# Reshaping a nanobody against an Hsp90 cochaperone

The starting design was a 125-residue nanobody set against an Hsp90 cochaperone from Rhabditida, possibly just one domain of that protein.

Target: MREWTKAKRAYEDALTIDPSNVEAIEGLRNCFRSNDEDPEKARERALEDPEVQAILRDPGMRLLLEQMSQDPGAVREHLQIPDIAAKLLKLREAGIIQMR

Starting nanobody: EVQLVESGGGLVQPGGSLRLSCAASGFTSRVRVLAWFRQAPGKEREGVSGILPEFSIAYYADSVKGRFTISSDNAKNTVYLQMNSLRPEDTAVYYCARLSSLPLGGMLPEDVDYWGKGTLVTVSS

A model of the two together, with the target as the first chain:
């Protein structure tokens, strides 16, 4: 669930009532910085996530990613392992990998 | 302006080696995935090798595994493809490519955001 979407709407509503509301203006500016950034910059920020970094630095995960990039069968096999599937979904949500 | 500049192509005998380079510039953030594709005469462009340079996580097509090695120099924003034990079927124009994410299950031309101009590799007696 994206809490920033609810925050954005609240700030927009406040500006409808009072266009000079400084808190709402600053809140929208922060929302845009967080969510309307250049997609390339957003992907770079996702790389800074400590959880993503830990997954990508794990030698075992590196070997698995190498296998899976070459072999669709390896993708299907590893997705059956819950711990690995959760890590892959995290990488996919971060835009590091894409699954076919 | 985003640029991918390949170099290192040429004519080489079967069994020989070449090293391709791709210098990336003009990106607003660190380049996530760089890859090599190739296109032989009369064939579709196919993925050869790719890397996440920051993590040295590499991909190789089955046809080149064990013969080709991809590597990176992150300070220069450059990737290399060391091609050993070259065969006539490796003859192709080799393209550097940038992808936004690493495709699992194989790289396709549709996954590429930016293409280089290509460098010709000819393996022939």
């Amino acid at each position: 669930m994206r809490e920033w979407t609810k925050a954005k709407r609240a700030y927009e509503d406040a500006l409808t009532i009072d266009p000079s509301n400084v808190e709402a203006i600053e809140g929208l500016r922060n929302c845009f910085r967080s969510n309307d950034e250049d997609p390339e910059k957003a992907r770079e920020r996702a790389l800074e996530d400590p959880e993503v970094q830990a997954i990508l630095r794990d030698p075992g995960m590196r070997l698995l990613l190498e296998q899976m990039s070459q072999d669709p069968g390896a993708v299907r096999e590893h997705l059956q392992i819950p711990d690995i599937a959760a890590k892959l979904l995290k990488l996919r949500e971060a835009g590091i990998i894409q699954m076919r | 302006e985003v640029q991918l500049v390949e170099s290192g192509g040429g004519l080489v005998q079967p069994g020989g080696s070449l090293r391709l380079s791709c210098a990336a510039s003009g990106f607003t953030s660190r380049v996530r995935v760089l890859a090599w594709f190739r296109q032989a005469p009369g064939k579709e462009r196919e993925g050869v090798s790719g890397i996440l340079p920051e993590f040295s996580i590499a991909y190789y097509a089955d046809s080149v595994k064990g013969r080709f090695t991809i590597s990176s120099d992150n300070a220069k924003n450059t990737v290399y493809l060391q091609m050993n034990s070259l065969r006539p079927e490796d003859t192709a124009v080799y393209y550097c490519a940038r992808l936004s994410s690493l495709p699992l299950g194989g790289m396709l031309p549709e996954d590429v955001d930016y293409w280089g101009k290509g460098t010709l590799v000819t393996v022939s007696s």

Numbering runs sequentially along each chain, without an antibody scheme. All structures and binding outcomes here were computed, and none was measured.

The nanobody's CDR1 faced the target's acidic Glu40, Glu44 and Glu48. CDR2 lay across helical residues from target Leu47 to Gln70, while CDR3 made backbone hydrogen bonds to target Met68, Ser69, Ile96 and Gln98. A script chose the replacements, making each mutant from the current lead. Replaced residues always belong to the nanobody.

## Mutant 1

Phe55→Leu + Tyr59→Leu + Pro103→Tyr versus the starting design: the predicted advantage went to the start. Phe55 had covered target Leu47, Gln53 and Leu56, but the smaller leucine reached only Leu56. The other two replacements added contacts, so the lost ring is a plausible, though untested, cause.

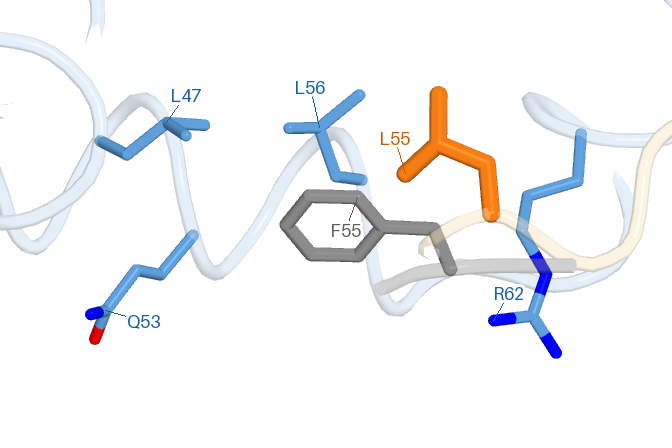
Phe55→Leu near target Leu47, Gln53 and Leu56, with the old side chain gray, the new one orange and target residues blue. Each close-up shows one of several predicted models, with close polar atoms joined by dashes; the discussion ignores those that don't recur across predictions.

## Mutant 2

One would expect Ala58→Thr + Ser101→Arg to bind more tightly than the starting design. In CDR2, threonine turned a glancing contact with target Glu66 into hydrogen bonds. In CDR3, Ser101 had rested on target Ile97 alone, whereas the long arginine lay along Gly95 through Gln98 and hydrogen-bonded to Gln98, despite the like charge of target Arg43 nearby. Both replacements were carried forward.

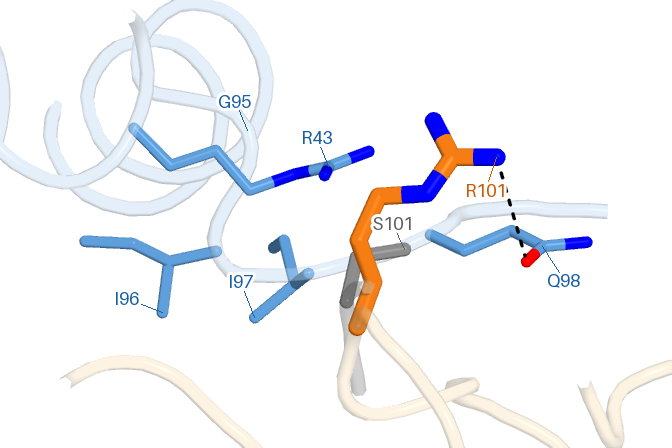
Ser101→Arg beside target Arg43 and Gly95 through Gln98.

## Mutant 3

My prediction-based guess was that Ser29→His + Ser100→Pro + Leu102→Phe strengthened binding, and all three joined the current lead. The contacts did not explain the gain well: His29 and Phe102 each touched less than their predecessors, and Pro100 stayed at the margin. Proline may have stiffened CDR3, and nanobody Arg30 regained a salt bridge to target Glu48.

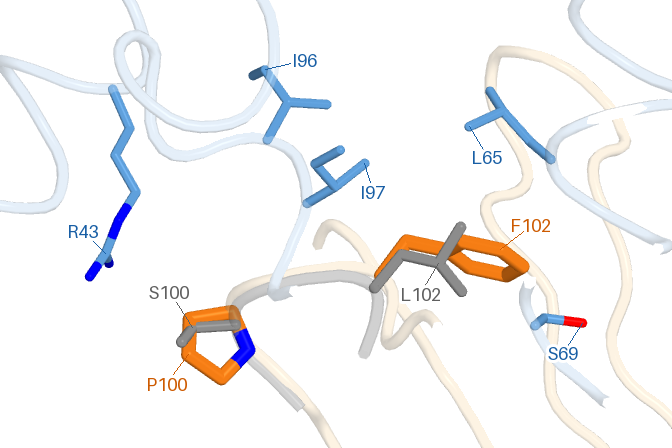
Leu102→Phe and Ser100→Pro with target Arg43, Leu65, Ser69, Ile96 and Ile97.

## Mutant 4

Predicted binding strength for Ser56→Gly seemed about level with the current lead, which stayed. This CDR2 serine had only grazed target Arg62 and Glu66, so its side chain probably contributed little.

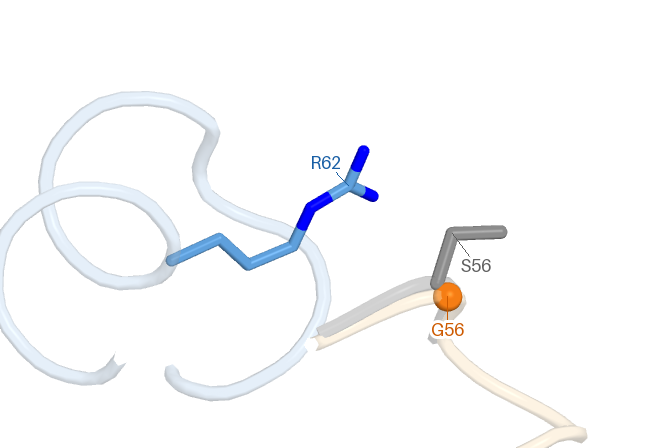
Ser56→Gly near target Arg62.

## Mutant 5

According to the prediction, Tyr59→Asp + Gly105→Lys bound far worse than the current lead. Aspartate hydrogen-bonded to target Ser69 but gave up tyrosine's contact with Gln70. Lysine touched target Pro72, while glycine's backbone bond to Met68 disappeared. Either loss could have mattered.

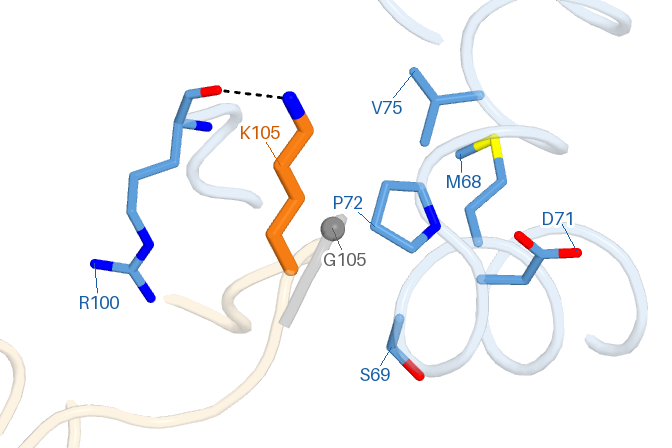
Gly105→Lys among target Met68, Ser69, Pro72 and Arg100.

## Mutant 6

Tyr59→Phe + Leu104→Gly versus the current lead: the model favored the lead. Leu104 had nestled among target Leu65, Met68, Ser69, Ile97 and Met99. Glycine kept the backbone bonds but vacated that largely hydrophobic patch, a likely cost. Phe59 also lost touch with target Gln70.

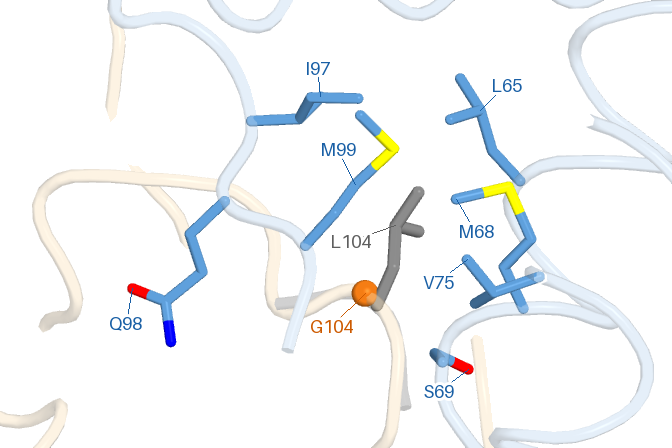
Leu104→Gly with target Leu65, Met68, Ile97 and Met99.

## Mutant 7

One would expect His29→Asn + Phe102→His + Pro103→His to bind far more weakly than the current lead. Yet Asn29 added contact with target Glu44, and the new histidines hydrogen-bonded to target Ser69 and Arg100. Nanobody Glu110 lost its salt bridge to that arginine, but the contacts hardly explained so large a drop.

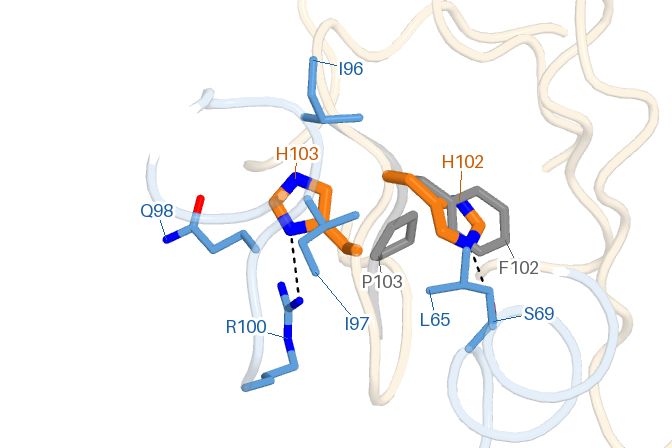
Phe102→His and Pro103→His near target Ser69, Ile97, Gln98 and Arg100.

## Mutant 8

Going by the model, my guess was that Phe102→His + Asp111→Arg + Asp113→Glu greatly weakened binding. No reliable arrangement of the complex emerged, so the new contacts were unknown. Asp111 had formed a salt bridge with target Arg100, and reversing its charge could have introduced repulsion.

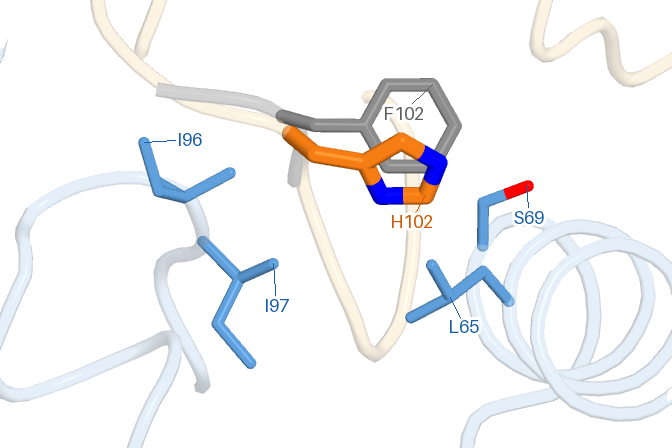
Phe102→His with target Leu65, Ser69, Ile96 and Ile97.

## Mutant 9

Computed binding for Arg32→Tyr + Gly105→Tyr seemed roughly equal to that of the current lead, which was retained. In CDR1, Tyr32 rested against target Glu40 and Arg43, without arginine's hydrogen bond to the Arg43 backbone. Tyr105 traded the backbone bond to target Met68 for contact with Pro72, Met99 and Arg100. Gains and losses may have cancelled.

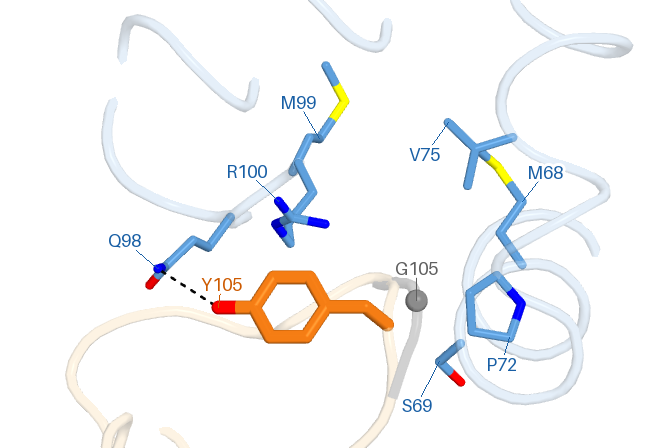
Gly105→Tyr near target Met68, Pro72, Met99 and Arg100.

## Mutant 10

The prediction had Phe102→Ile + Pro103→Arg binding far worse than the current lead. Isoleucine kept the backbone bonds but shifted from target Ser69 to Ile97. Where proline had made little contact, Arg103 pressed against target Gln98 and Arg100. Losing proline's rigidity or pairing two positive charges might have hurt.

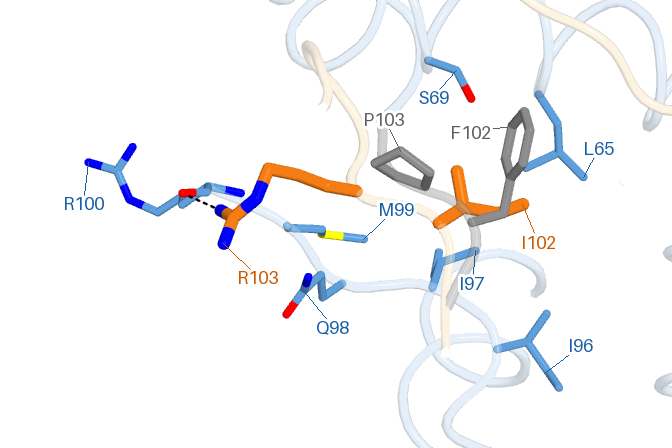
Phe102→Ile and Pro103→Arg with target Ser69, Ile97, Gln98 and Arg100.

## Mutant 11

Arg101→Tyr versus the current lead: predicted advantage to the lead. Tyrosine covered the same target stretch, Gly95 through Gln98, but the hydrogen bond to Gln98 vanished, as did one from nanobody Asp111. This lone replacement suggested that arginine supplied useful polar bonding as well as bulk.

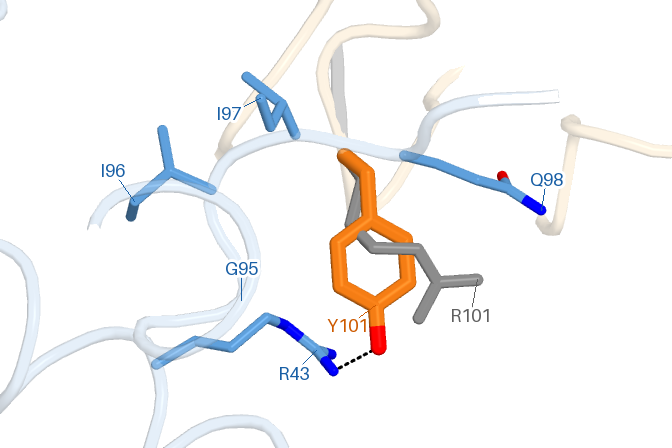
Arg101→Tyr alongside target Gly95 through Gln98.

## Mutant 12

One would expect much weaker binding from His29→Asn + Phe55→Thr + Tyr59→Gln than from the current lead. Asn29 lost steady contact with target Glu40, Thr55 let go of target Leu47, Gln53 and Arg57, and Gln59 no longer reached target Gln70. Removing three rings probably sacrificed too much contact surface.

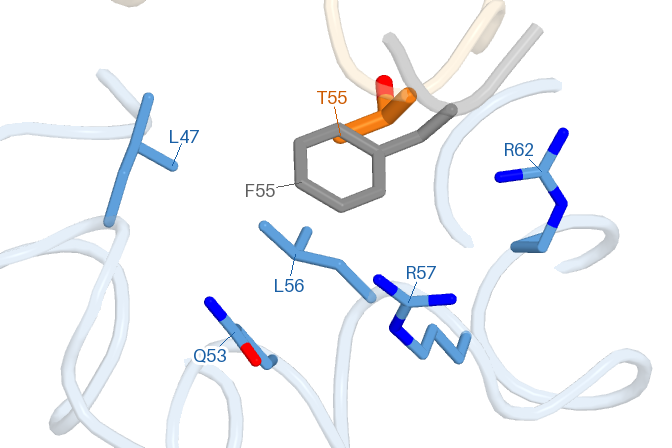
Phe55→Thr with target Leu47, Gln53, Leu56 and Arg57.

## Mutant 13

My guess from the prediction was that His29→Arg + Arg32→His + Arg101→Gly weakened binding. Arg29 found no stable partner, despite the acidic surface nearby. His32 touched target Arg43 but not Leu47. Gly101 offered only a backbone bond to target Gln98, without arginine's broad packing. All three losses may have contributed.

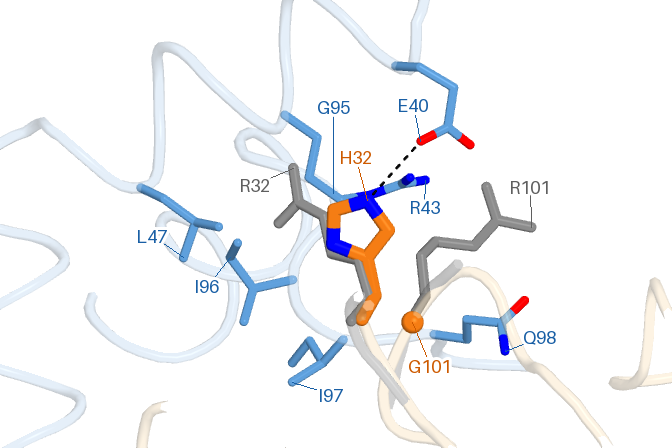
Arg101→Gly and Arg32→His near target Arg43, Leu47 and Gly95 through Gln98.

## Mutant 14

Modelled binding strength for Phe55→Glu + Glu110→Gln seemed far lower than for the current lead. Glutamate retained only Leu56 of the ring's packing partners on the target, and neutral Gln110 lost the salt bridge to target Arg100. Charge was apparently added on a partly greasy patch and removed where it had a partner.

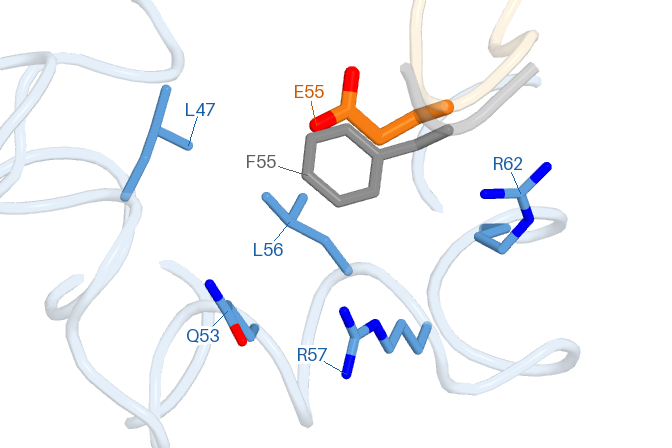
Phe55→Glu beside target Leu47, Gln53, Leu56 and Arg57.

## Mutant 15

According to the prediction, Leu104→Tyr + Gly105→Tyr bound much worse than the current lead. Tyr104 reached target Val75 but left Leu65, Ser69 and Ile97, and Tyr105 swapped its bond to target Met68 for contact with Pro72. Since Tyr105 had been tolerated in mutant 9, suspicion fell on Tyr104 or on two adjacent bulky rings.

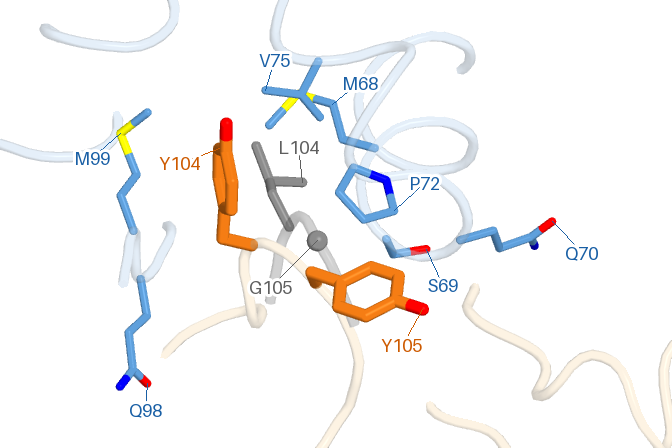
Leu104→Tyr and Gly105→Tyr with target Met68, Pro72, Val75 and Met99.

## Mutant 16

His29→Asp + Ile57→Lys versus the current lead: a large predicted advantage to the lead. The model could not place this mutant with confidence. His29 had touched target Glu40, and Ile57 had touched target Arg62 and Leu65, so each replacement may have brought like charges together.

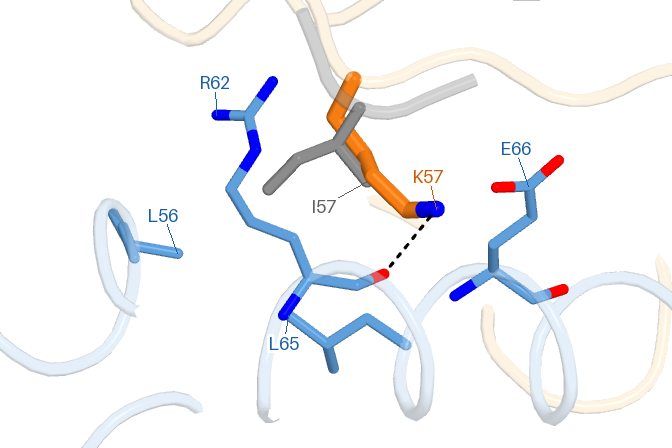
Ile57→Lys near target Leu56, Arg62, Leu65 and Glu66.

## Mutant 17

One would expect Pro100→Arg to bind about as tightly as the current lead, which remained in place. Proline had only brushed target Arg43, whereas arginine lay against it, perhaps offsetting extra contact with repulsion. The tie also argued against proline's rigidity being essential here.

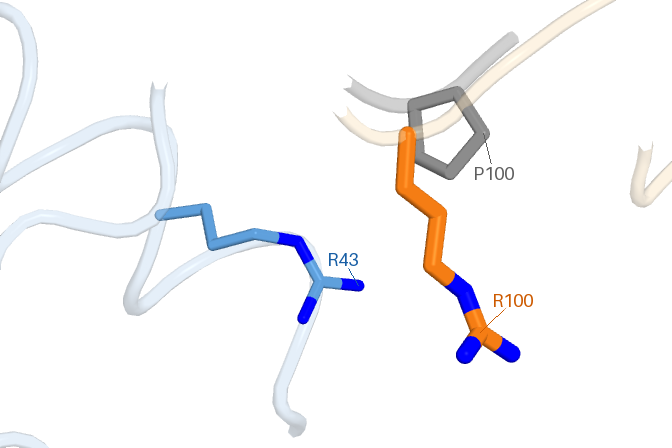
Pro100→Arg next to target Arg43.

## Mutant 18

My guess, following the model, was that Arg32→Leu strengthened binding, and it became the current lead. Arginine had touched target Arg43 and Leu47 and bonded to the Arg43 backbone. Leucine instead settled against target Leu47 and Ile96, while nanobody Pro100 gained a backbone bond to Arg43. A nonpolar side chain apparently suited this hydrophobic pair better, even though nanobody Leu104 lost some contacts.

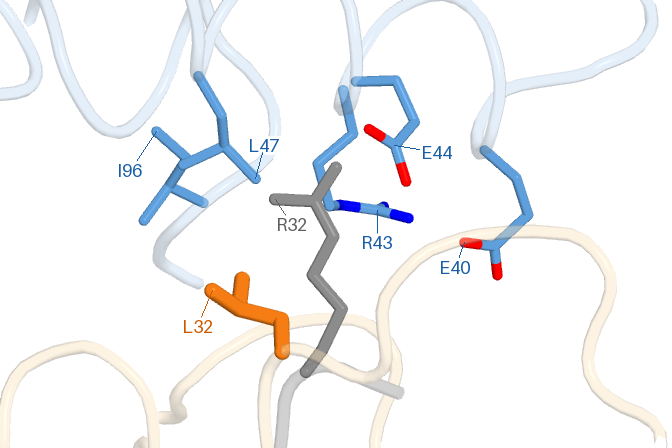
Arg32→Leu with target Arg43, Leu47 and Ile96.

## Mutant 19

Predicted binding for Leu32→Ala + Tyr59→Phe + Phe102→Leu seemed weaker than for the current lead. Phe59 preserved tyrosine's contacts, and Leu102 exchanged target Ser69 for Ile97. Alanine lost target Leu47 and Ile96 altogether, making its short side chain a likely, but unconfirmed, cause.

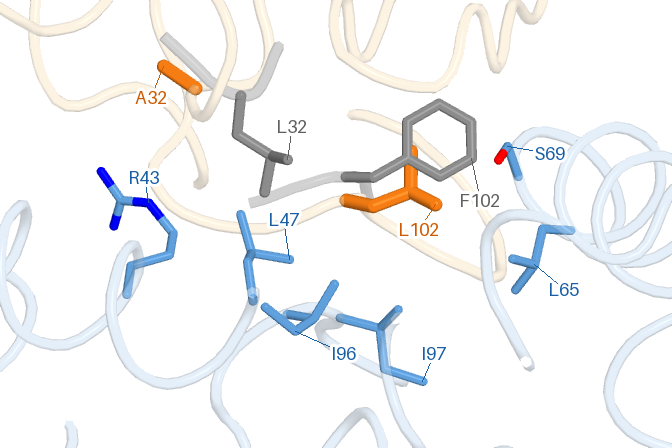
Phe102→Leu and Leu32→Ala near target Leu47, Ser69, Ile96 and Ile97.

## What this target wants

The best design was mutant 18, predicted to bind far better than the start, with a confidently modelled interface. It carried Ser29→His + Arg32→Leu + Ala58→Thr + Ser100→Pro + Ser101→Arg + Leu102→Phe.

Final nanobody: EVQLVESGGGLVQPGGSLRLSCAASGFTHRVLVLAWFRQAPGKEREGVSGILPEFSITYYADSVKGRFTISSDNAKNTVYLQMNSLRPEDTAVYYCARLPRFPLGGMLPEDVDYWGKGTLVTVSS

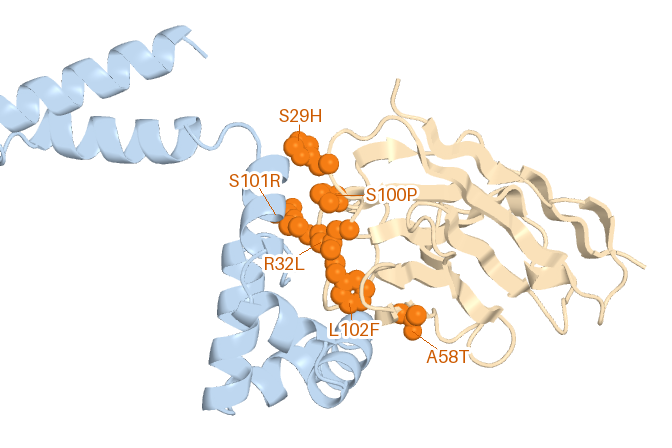
The final complex, with the target pale blue, the nanobody pale orange and side chains that differ from the start as orange spheres.

The clearest evidence came from single replacements. The predictions favored leucine at nanobody position 32, against target Leu47 and Ile96, and arginine at 101, able both to lie along the target's Gly95 to Gln98 loop and to hydrogen-bond to it. Positions 56 and 100 appeared more forgiving.

Combined replacements gave less certain support to the rest. The predictions favored rings at nanobody His29, Phe55, Tyr59 and Phe102, a hydrogen-bonding Thr58 facing target Glu66, and nonpolar Ile57 and Leu104 near target Leu65 and Met68. They also favored keeping Pro103, CDR3's backbone bonds, and acidic residues at 110 and 111 near target Arg100.

Designs tended to fare worse when they shrank these contact side chains, put tyrosines at both 104 and 105, or risked charge clashes with an acid at 29 or a base at 57, 103 or 111.